The starting design was an 88-residue helical minibinder, modelled against a BrnT family toxin from Pseudomonadota.

Target sequence: MKIEFDPLKNAINFAKHGVYFTKASKLDWDAIVIYEDRRIDYSEARYIGYAPLNIRLYYVIFTVRHDAYRIISLRKANDRELERYEKTVKTVH

Starting design: QKKINEKKLKEAIKMIDSSIDKMSNKEFDKSINRHFKENPKKTKFYRKQYKKVGKIGNRKEARKELKKIGKEFLKRIVLEGSDFDDDQ

This is the structural model for those sequences.
């Protein structure tokens, strides 16, 4: 699965969060916990994912295209999100 | 705090220029069409600006305009707080 993104959103994400969207290719997508983003009526399904990279958890908003994840937002997860993630992965088989 | 924001802003501006310059014509056309599909309702002005870029027939001028619009949006979001929907 390839990573793609809007370069404007990438630049804005870096200015806000200090994270480049290219880091999404390094996430452990096999360990991702996904929620459907229903906050807005989007024209396509949008997902909120929590995925580790090394010892840190990341929050990623993305859509699924034919052969790619399209990254909308990427940042480090906060402590509450990490706690939720850890509980979720311990109870999911 | 202001120094850190200015450094990140300058880097983000370079990212916009470099990324748009490196796109093939096919990648550029695809990028503009995707912006019309990904327009959140909160950023009506943002969507309108991308439509204007899509109507420019000359790709060299369209790239120049996209860079200009992208930098303006970046500065507004960084300086005025986020009106940009990057996590909704």
């Amino acid at each position: 699965m390839k990573i793609e993104f809007d370069p404007l959103k990438n630049a804005i994400n870096f200015a806000k969060h200090g994270v480049y969207f290219t880091k999404a290719s390094k996430l452990d997508w096999d360990a991702i916990v996904i929620y459907e983003d229903r906050r807005i009526d989007y024209s396509e399904a949008r997902y909120i994912g929590y995925a580790p990279l090394n010892i840190r958890l990341y929050y990623v908003i993305f859509t699924v295209r034919h052969d790619a994840y399209r990254i909308i937002s990427l940042r480090k997860a906060n402590d509450r999100e990490l706690e939720r993630y850890e509980k979720t992965v311990k109870t999911v088989h | 705090q202001k120094k850190i924001n200015e450094k990140k802003l300058k880097e983000a501006i370079k990212m916009i220029d470099s990324s748009i310059d490196k796109m093939s014509n096919k990648e550029f056309d695809k990028s503009i069409n995707r912006h019309f599909k990904e327009n959140p309702k909160k950023t009506k002005f943002y969507r309108k600006q991308y439509k204007k870029v899509g109507k420019i027939g000359n790709r060299k001028e369209a790239r120049k305009e996209l860079k200009k619009i992208g930098k303006e949006f970046l500065k507004r979001i960084v300086l005025e707080g986020s009106d940009f929907d990057d996590d909704q």

The binder sat mainly against the target helix spanning P7 to H17. From binder helix 1, K8 and E11 met target F14, A12 and I16 met target A11, and M15 lay among target N10, A11, F14 and Y20. From helix 4, L74 and I77 covered target I12. Around this largely nonpolar core, binder H35 and Y46 hydrogen-bonded to target D6, binder R34 and E38 lay near target R65 and R70, and binder D86 formed a salt bridge with target K16.

All structures, and the effects of all edits to the binder, were computed rather than measured.

## Mutant 1: positions 12 and 73

Changing A to M at position 12 and F to P at position 73 seemed to hurt predicted binding badly. No reliable pose emerged. Binder A12 had rested against target A11, where methionine may not fit. Binder F73 had no consistent contact, but proline could have disrupted helix 4.

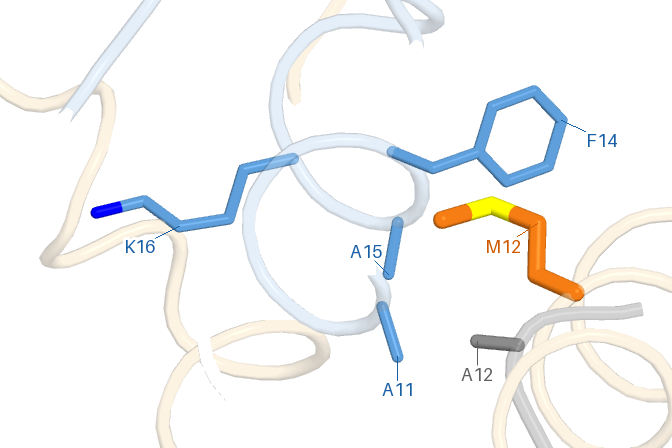
A to M at position 12, overlaid on the earlier pose, with the old side chain gray, the new one orange, and target A11, F14, A15 and K16 blue. These views use one predicted model apiece and draw its polar contacts as dashes; the description keeps to bonds found in a majority of the models.

## Mutant 2: positions 15 and 70

After M to F at position 15 and G to I at position 70, predicted affinity was far lower. The binder could not be placed with confidence. A rigid ring may have suited the site beside target F14 less than flexible methionine, or isoleucine may have crowded target L8, which binder G70 had grazed.

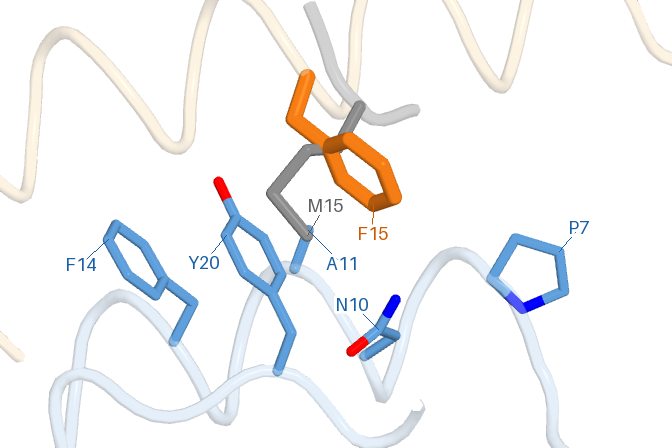
M to F at position 15, with target P7, N10, A11, F14 and Y20.

## Mutant 3: positions 15 and 85

Introducing M to Q at position 15 and D to F at position 85 was predicted to lower binding sharply. The pose was again uncertain. Binder D85, in the tail, had no regular partner, so suspicion fell on placing a polar amide among target A11, F14 and Y20, though neither edit was tested alone.

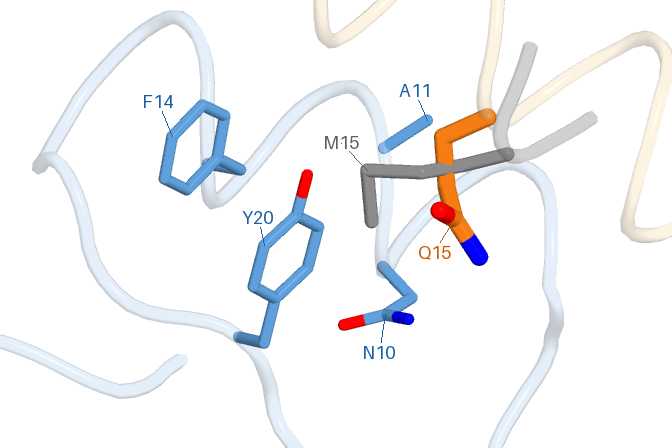
M to Q at position 15, with target N10, A11, F14 and Y20.

## Mutant 4: positions 8 and 84

The form with K to Y at position 8 and F to I at position 84 performed better in prediction than the starting design. Binder Y8 kept lysine's contacts with target F14 and G18 and added A15 and H17, suggesting that a broad ring covered this helix end more fully. Position 84 lost a glancing contact with target K9. Both edits were carried forward as the running best.

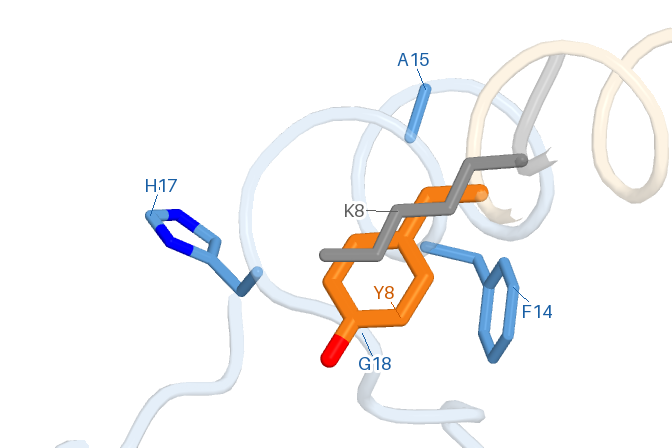
K to Y at position 8, with target F14, A15, H17 and G18.

## Mutant 5: positions 19 and 88

As a result of S to D at position 19 and Q to H at position 88, predicted affinity decreased. Binder D19 stayed against target P7 and gained a hydrogen bond to target N10, while the previously free position 88 made a backbone hydrogen bond to target R39. However, binder M15 lost target A11. That loss, or the cost of partly burying aspartate, may have outweighed the new bonds.

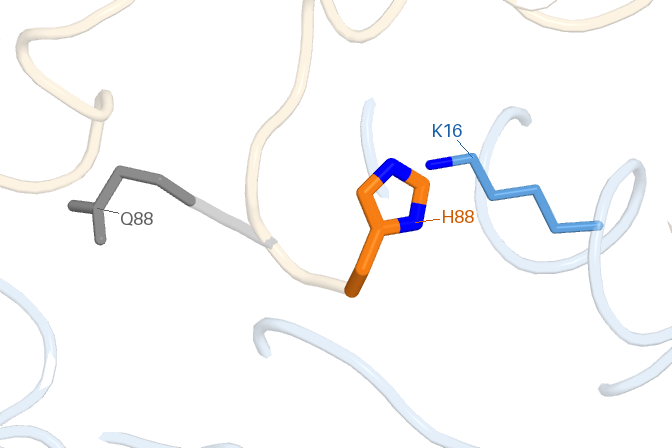
Q to H at position 88, with target K16 and the old binder overlaid on the new pose.

## Mutant 6: positions 34 and 78

Changing R to K at position 34 and V to F at position 78 appeared to weaken modelled binding. Lysine gave up arginine's packing against target R70 while keeping a positive charge near it. In helix 4, F78 lost valine's contact with target A15, which binder I4 and N5 now reached. Either loss could have contributed.

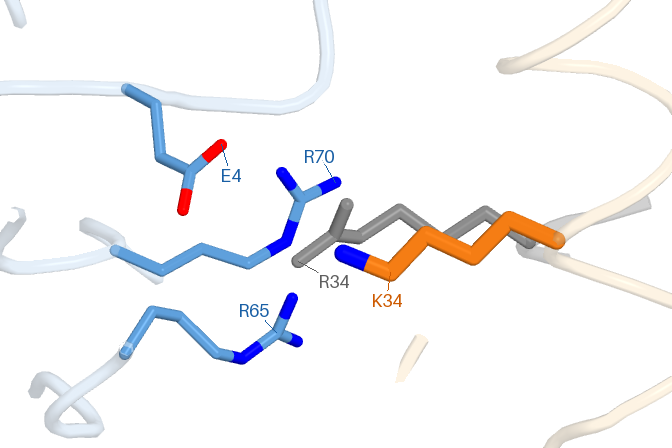
R to K at position 34, with target E4, R65 and R70.

## Mutant 7: positions 23 and 88

After M to I at position 23 and Q to E at position 88, computed affinity was lower. Binder M23 had reached from its loop to target P7, and the shorter, branched isoleucine did not, a plausible cause. Position 88 went from no lasting contact to merely brushing target R46.

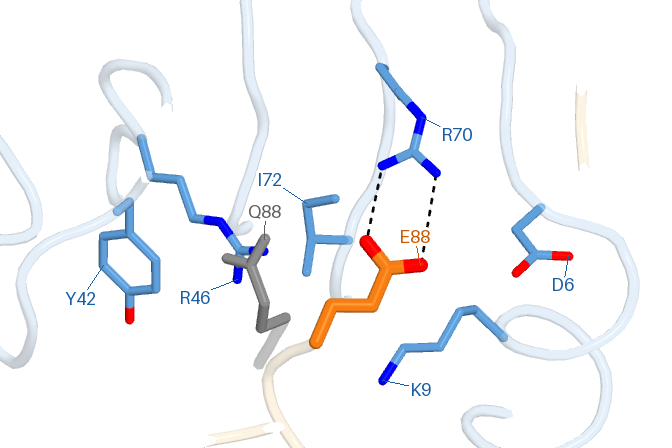
Q to E at position 88, with target residues including K9, R46, R70 and I72.

## Mutant 8: positions 9 and 34

Introducing L to V at position 9 and R to N at position 34 was predicted to raise binding. Binder N34 still lay against target R70 but no longer held a positive charge near target R65 and R70, which probably relieved repulsion. Position 9, formerly out of contact, just reached target A15. Binder K30 also gained a salt bridge with target E4, and binder N39 a hydrogen bond to target K9. Both edits joined the running best.

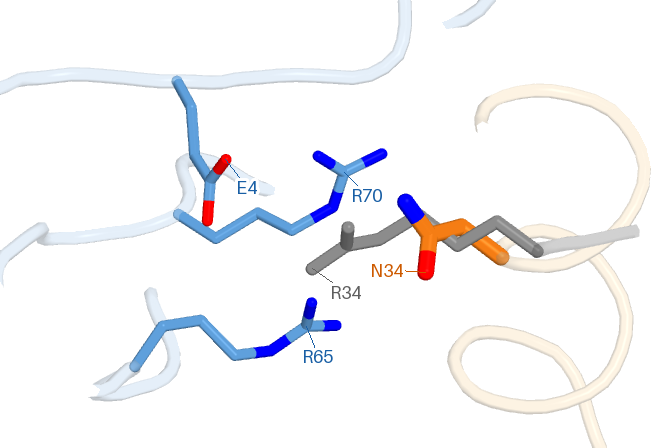
R to N at position 34, with target E4, R65 and R70.

## Mutant 9: positions 6 and 19

The form with E to Y at position 6 and S to A at position 19 was predicted to perform on a par with the running best. Position 6 remained off the interface, and alanine met target P7 as serine had, suggesting that the hydroxyl mattered little here. Neither edit was kept.

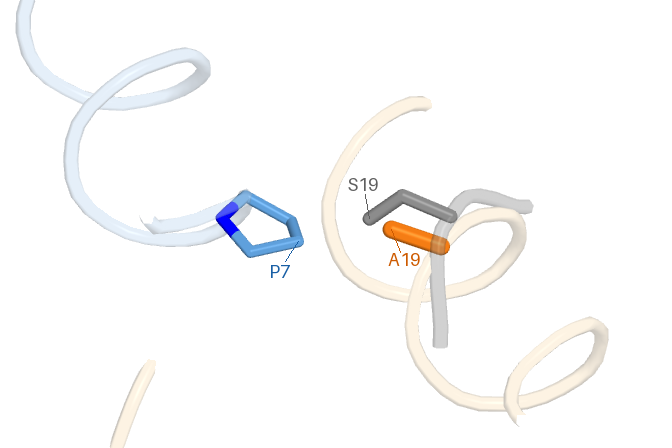
S to A at position 19, with target P7.

## Mutant 10: positions 38 and 74

As a result of E to Q at position 38 and L to F at position 74, predicted affinity increased. Binder F74 spanned target L8 and I12, where leucine had met only I12. Binder Q38 only skimmed target K9 and R46, giving up glutamate's salt bridges with target R65 and R70 but also its like-charge approach to target D6.

Binder S31 gained a hydrogen bond to that aspartate, and binder M23 and V78 reached target L8 and I12, respectively. Fuller nonpolar packing may have outweighed the lost charge pairs, which included binder K30 with target E4. Both edits were carried forward.

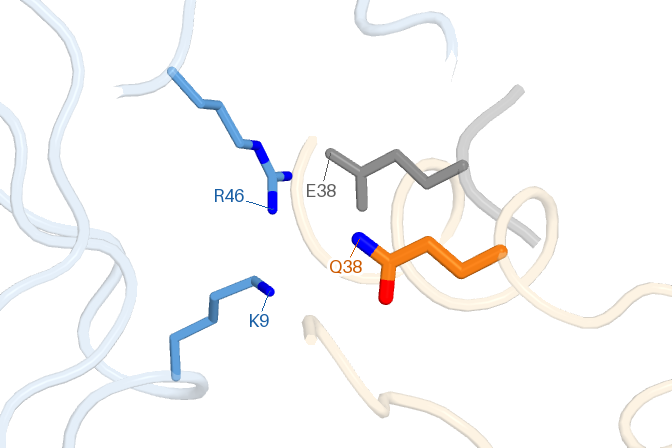
E to Q at position 38, with target K9 and R46 and the old binder overlaid on the new pose.

## Mutant 11: positions 12 and 86

Changing A to G at position 12 and D to N at position 86 seemed to hurt predicted binding. Glycine, which tends to destabilize helices, lost alanine's contact with target A15 and only grazed target A11 and F14. The tail also lost its salt bridges from position 86 to target K16 and from D85 to target K9, so either edit could have been responsible.

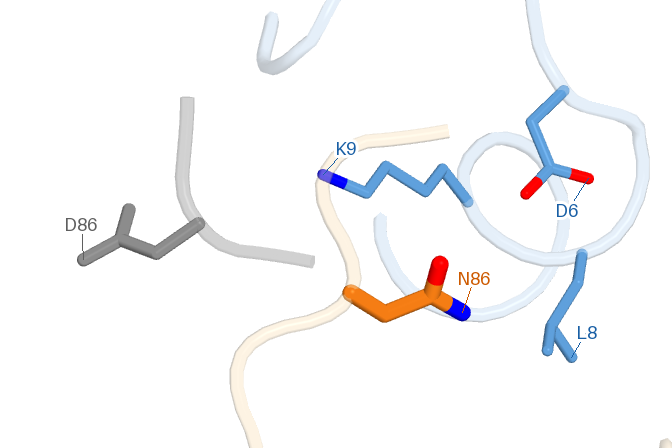
D to N at position 86, with target D6, L8 and K9 and the old binder overlaid on the new pose.

## Mutant 12: positions 35 and 86

After H to W at position 35 and D to N at position 86, predicted affinity was about the same. In a shifted pose, binder W35 kept histidine's contact with target K9, added L8 and I12, and hydrogen-bonded to target D6. Position 86 traded its salt bridge with target K16 for a hydrogen bond to target D6. Gains and losses may have cancelled, and neither edit was retained.

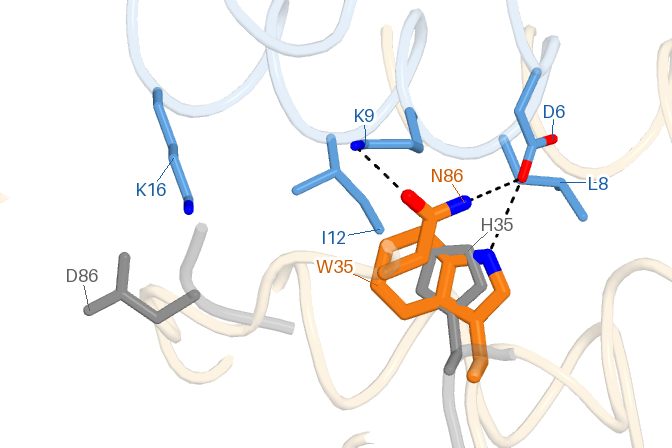
H to W at position 35 and D to N at position 86, with target D6, L8, K9, I12 and K16.

## Mutant 13: positions 11 and 74

Introducing E to L at position 11 and F to H at position 74 was predicted to lower binding greatly. No dependable complex was obtained. Leucine could not supply glutamate's hydrogen bond to target Y20, and the more polar histidine was probably a poor match for target L8 and I12.

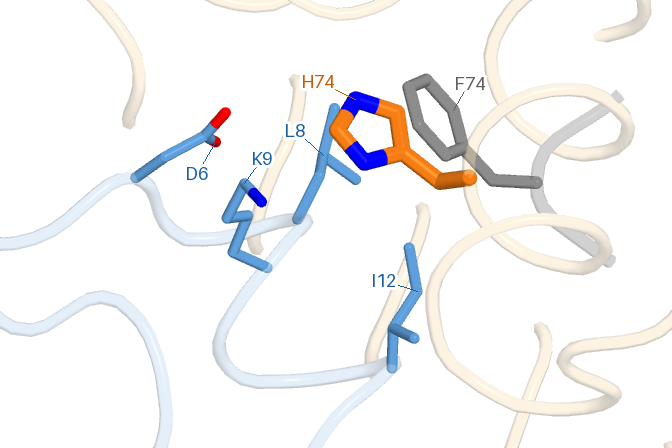
F to H at position 74, overlaid on the earlier pose, with target D6, L8, K9 and I12.

## Mutant 14: positions 34 and 86

The form with N to K at position 34 and D to N at position 86 performed far worse in prediction than the running best. Binder N34 had by now no stable contact, whereas lysine returned a likely repulsive charge near target R70. Position 86 exchanged its salt bridge with target K16 for a hydrogen bond to target K9. The binder moved, taking its I20 and M23 off target L8 and breaking the bond from its S31 to target D6.

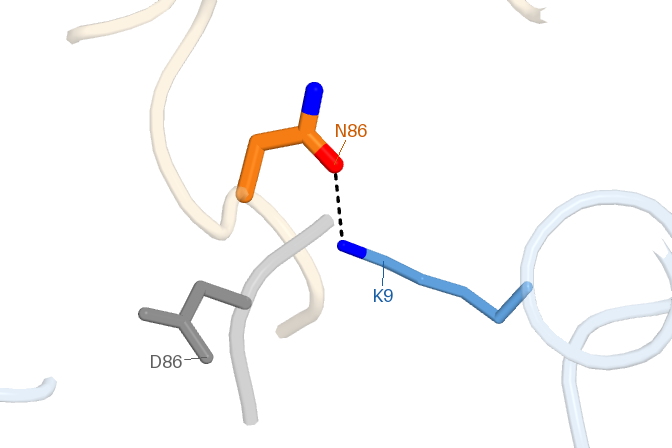
D to N at position 86, with target K9 and the old binder overlaid on the new pose.

## Mutant 15: positions 19 and 38

As a result of S to A at position 19 and Q to I at position 38, computed affinity fell steeply. Alanine met target P7 more fully than serine had, and position 38 stayed marginal beside target K9. The pose changed, separating binder S31 from target D6 and binder V78 from target I12 and A15. Alanine had been tolerated in mutant 9, making isoleucine the likelier cause, though its contacts did not explain why.

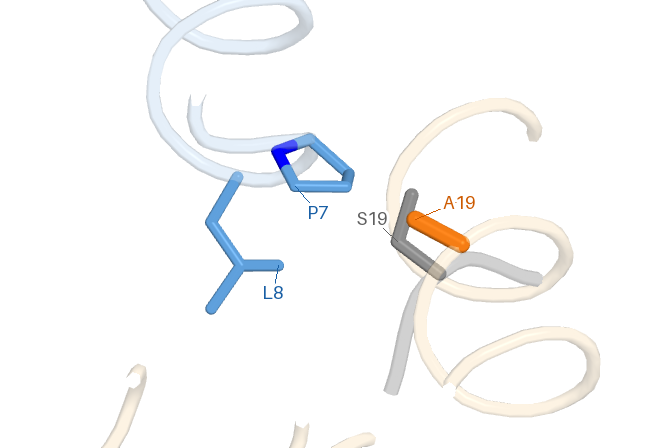
S to A at position 19, with target P7 and L8.

## Mutant 16: positions 59 and 86

Changing R to I at position 59 and D to N at position 86 appeared to damage modelled binding severely. Position 59 was off the interface in both forms, while position 86 lost target K16 and found no replacement. The binder shifted, losing the same contacts with target L8 and D6 as in mutant 14. The tail's charge may have helped to hold the pose.

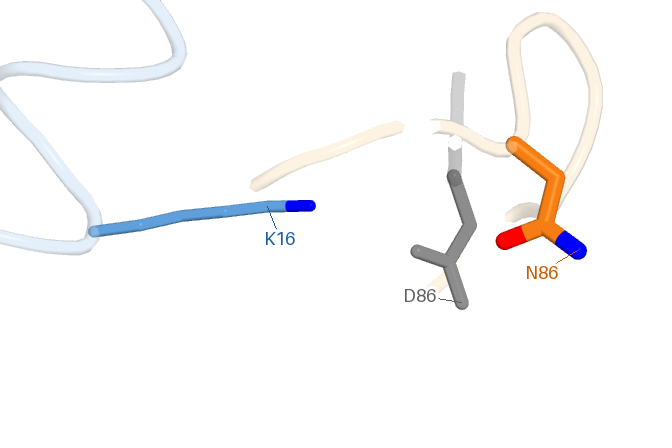
D to N at position 86, with target K16.

## Mutant 17: positions 11 and 16

After E to L at position 11 and I to Y at position 16, predicted affinity was far lower. Leucine kept target F14 but lost the hydrogen bond to target Y20. Tyrosine met target L8 and A11 as isoleucine had, yet the pose moved, with binder F74 leaving target L8 and binder I77 and V78 leaving target I12. The larger ring may have displaced helix 4.

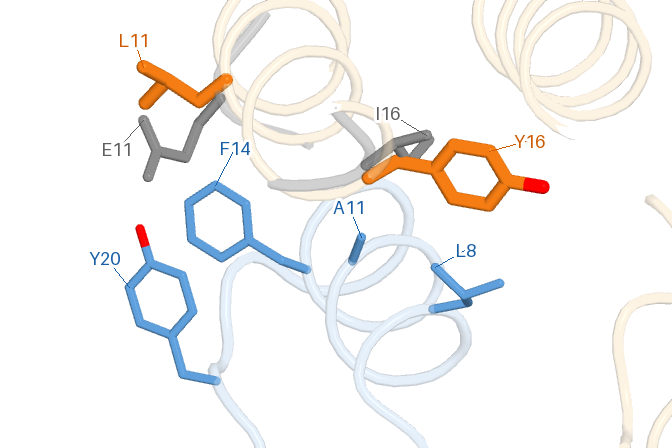
I to Y at position 16 and E to L at position 11, with target L8, A11, F14 and Y20.

## Mutant 18: positions 15 and 16

Introducing M to L at position 15 and I to F at position 16 was predicted to reduce binding sharply. Leucine retained target N10, A11 and Y20 but missed F14. Position 16 still met target L8 and A11, but in the altered pose binder E11, F74 and I77 lost target Y20, L8 and I12, respectively. Both shorter reach at 15 and added bulk at 16 were plausible causes.

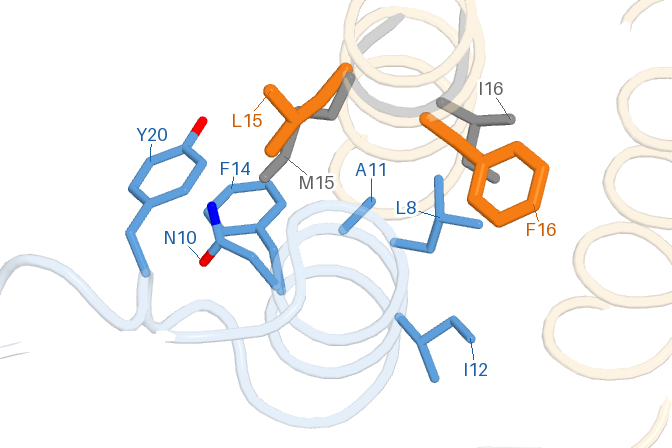
M to L at position 15 and I to F at position 16, with target L8, N10, A11, I12, F14 and Y20.

## Mutant 19: positions 38 and 87

The form with Q to N at position 38 and D to I at position 87 roughly matched the running best in predicted binding. Position 38 lost only faint contacts with target K9 and R46. Position 87 loosened against target I72, but binder Q88 took up that contact, perhaps compensating. Neither edit was kept.

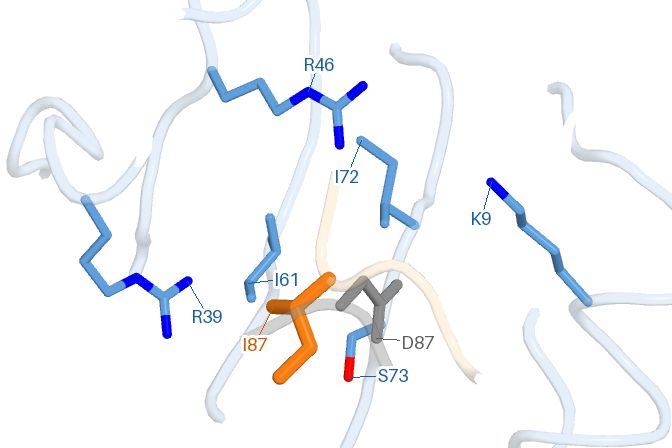
D to I at position 87, with target residues including R39, R46 and I72.

## The best design and what the predictions favored

Mutant 10 was the best overall, with predicted binding far better than that of the start. It carried K to Y at position 8, L to V at 9, R to N at 34, E to Q at 38, L to F at 74 and F to I at 84.

Final design: QKKINEKYVKEAIKMIDSSIDKMSNKEFDKSINNHFKQNPKKTKFYRKQYKKVGKIGNRKEARKELKKIGKEFFKRIVLEGSDIDDDQ

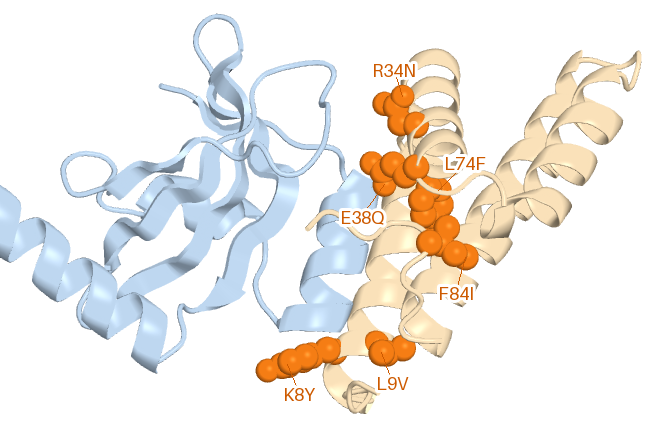
The final complex, with the target pale blue, the binder pale orange and side chains that differ from the start as orange spheres.

Because edits came in pairs, preferences at single positions remained inferences. The predictions favored close nonpolar coverage of the target helix from P7 to H17. On binder helix 1, this meant an aromatic ring at 8, a hydrogen-bond partner for target Y20 at 11, alanine at 12, flexible methionine at 15 and isoleucine at 16. Binder I20 and M23 covered the end near target L8, while a nonpolar ring at 74, with I77 and V78, covered target I12.

At the edges, the predictions favored neutral amides at binder positions 34 and 38, a hydrogen bond from binder S31 to target D6, and acidic residues at 85 and 86 facing target K9 and K16. They argued against positive charge near target R70, aromatic bulk at binder position 16, replacing binder A12 or M15, proline at 73 or histidine at 74, and removing the charge at 86 without compensating contacts.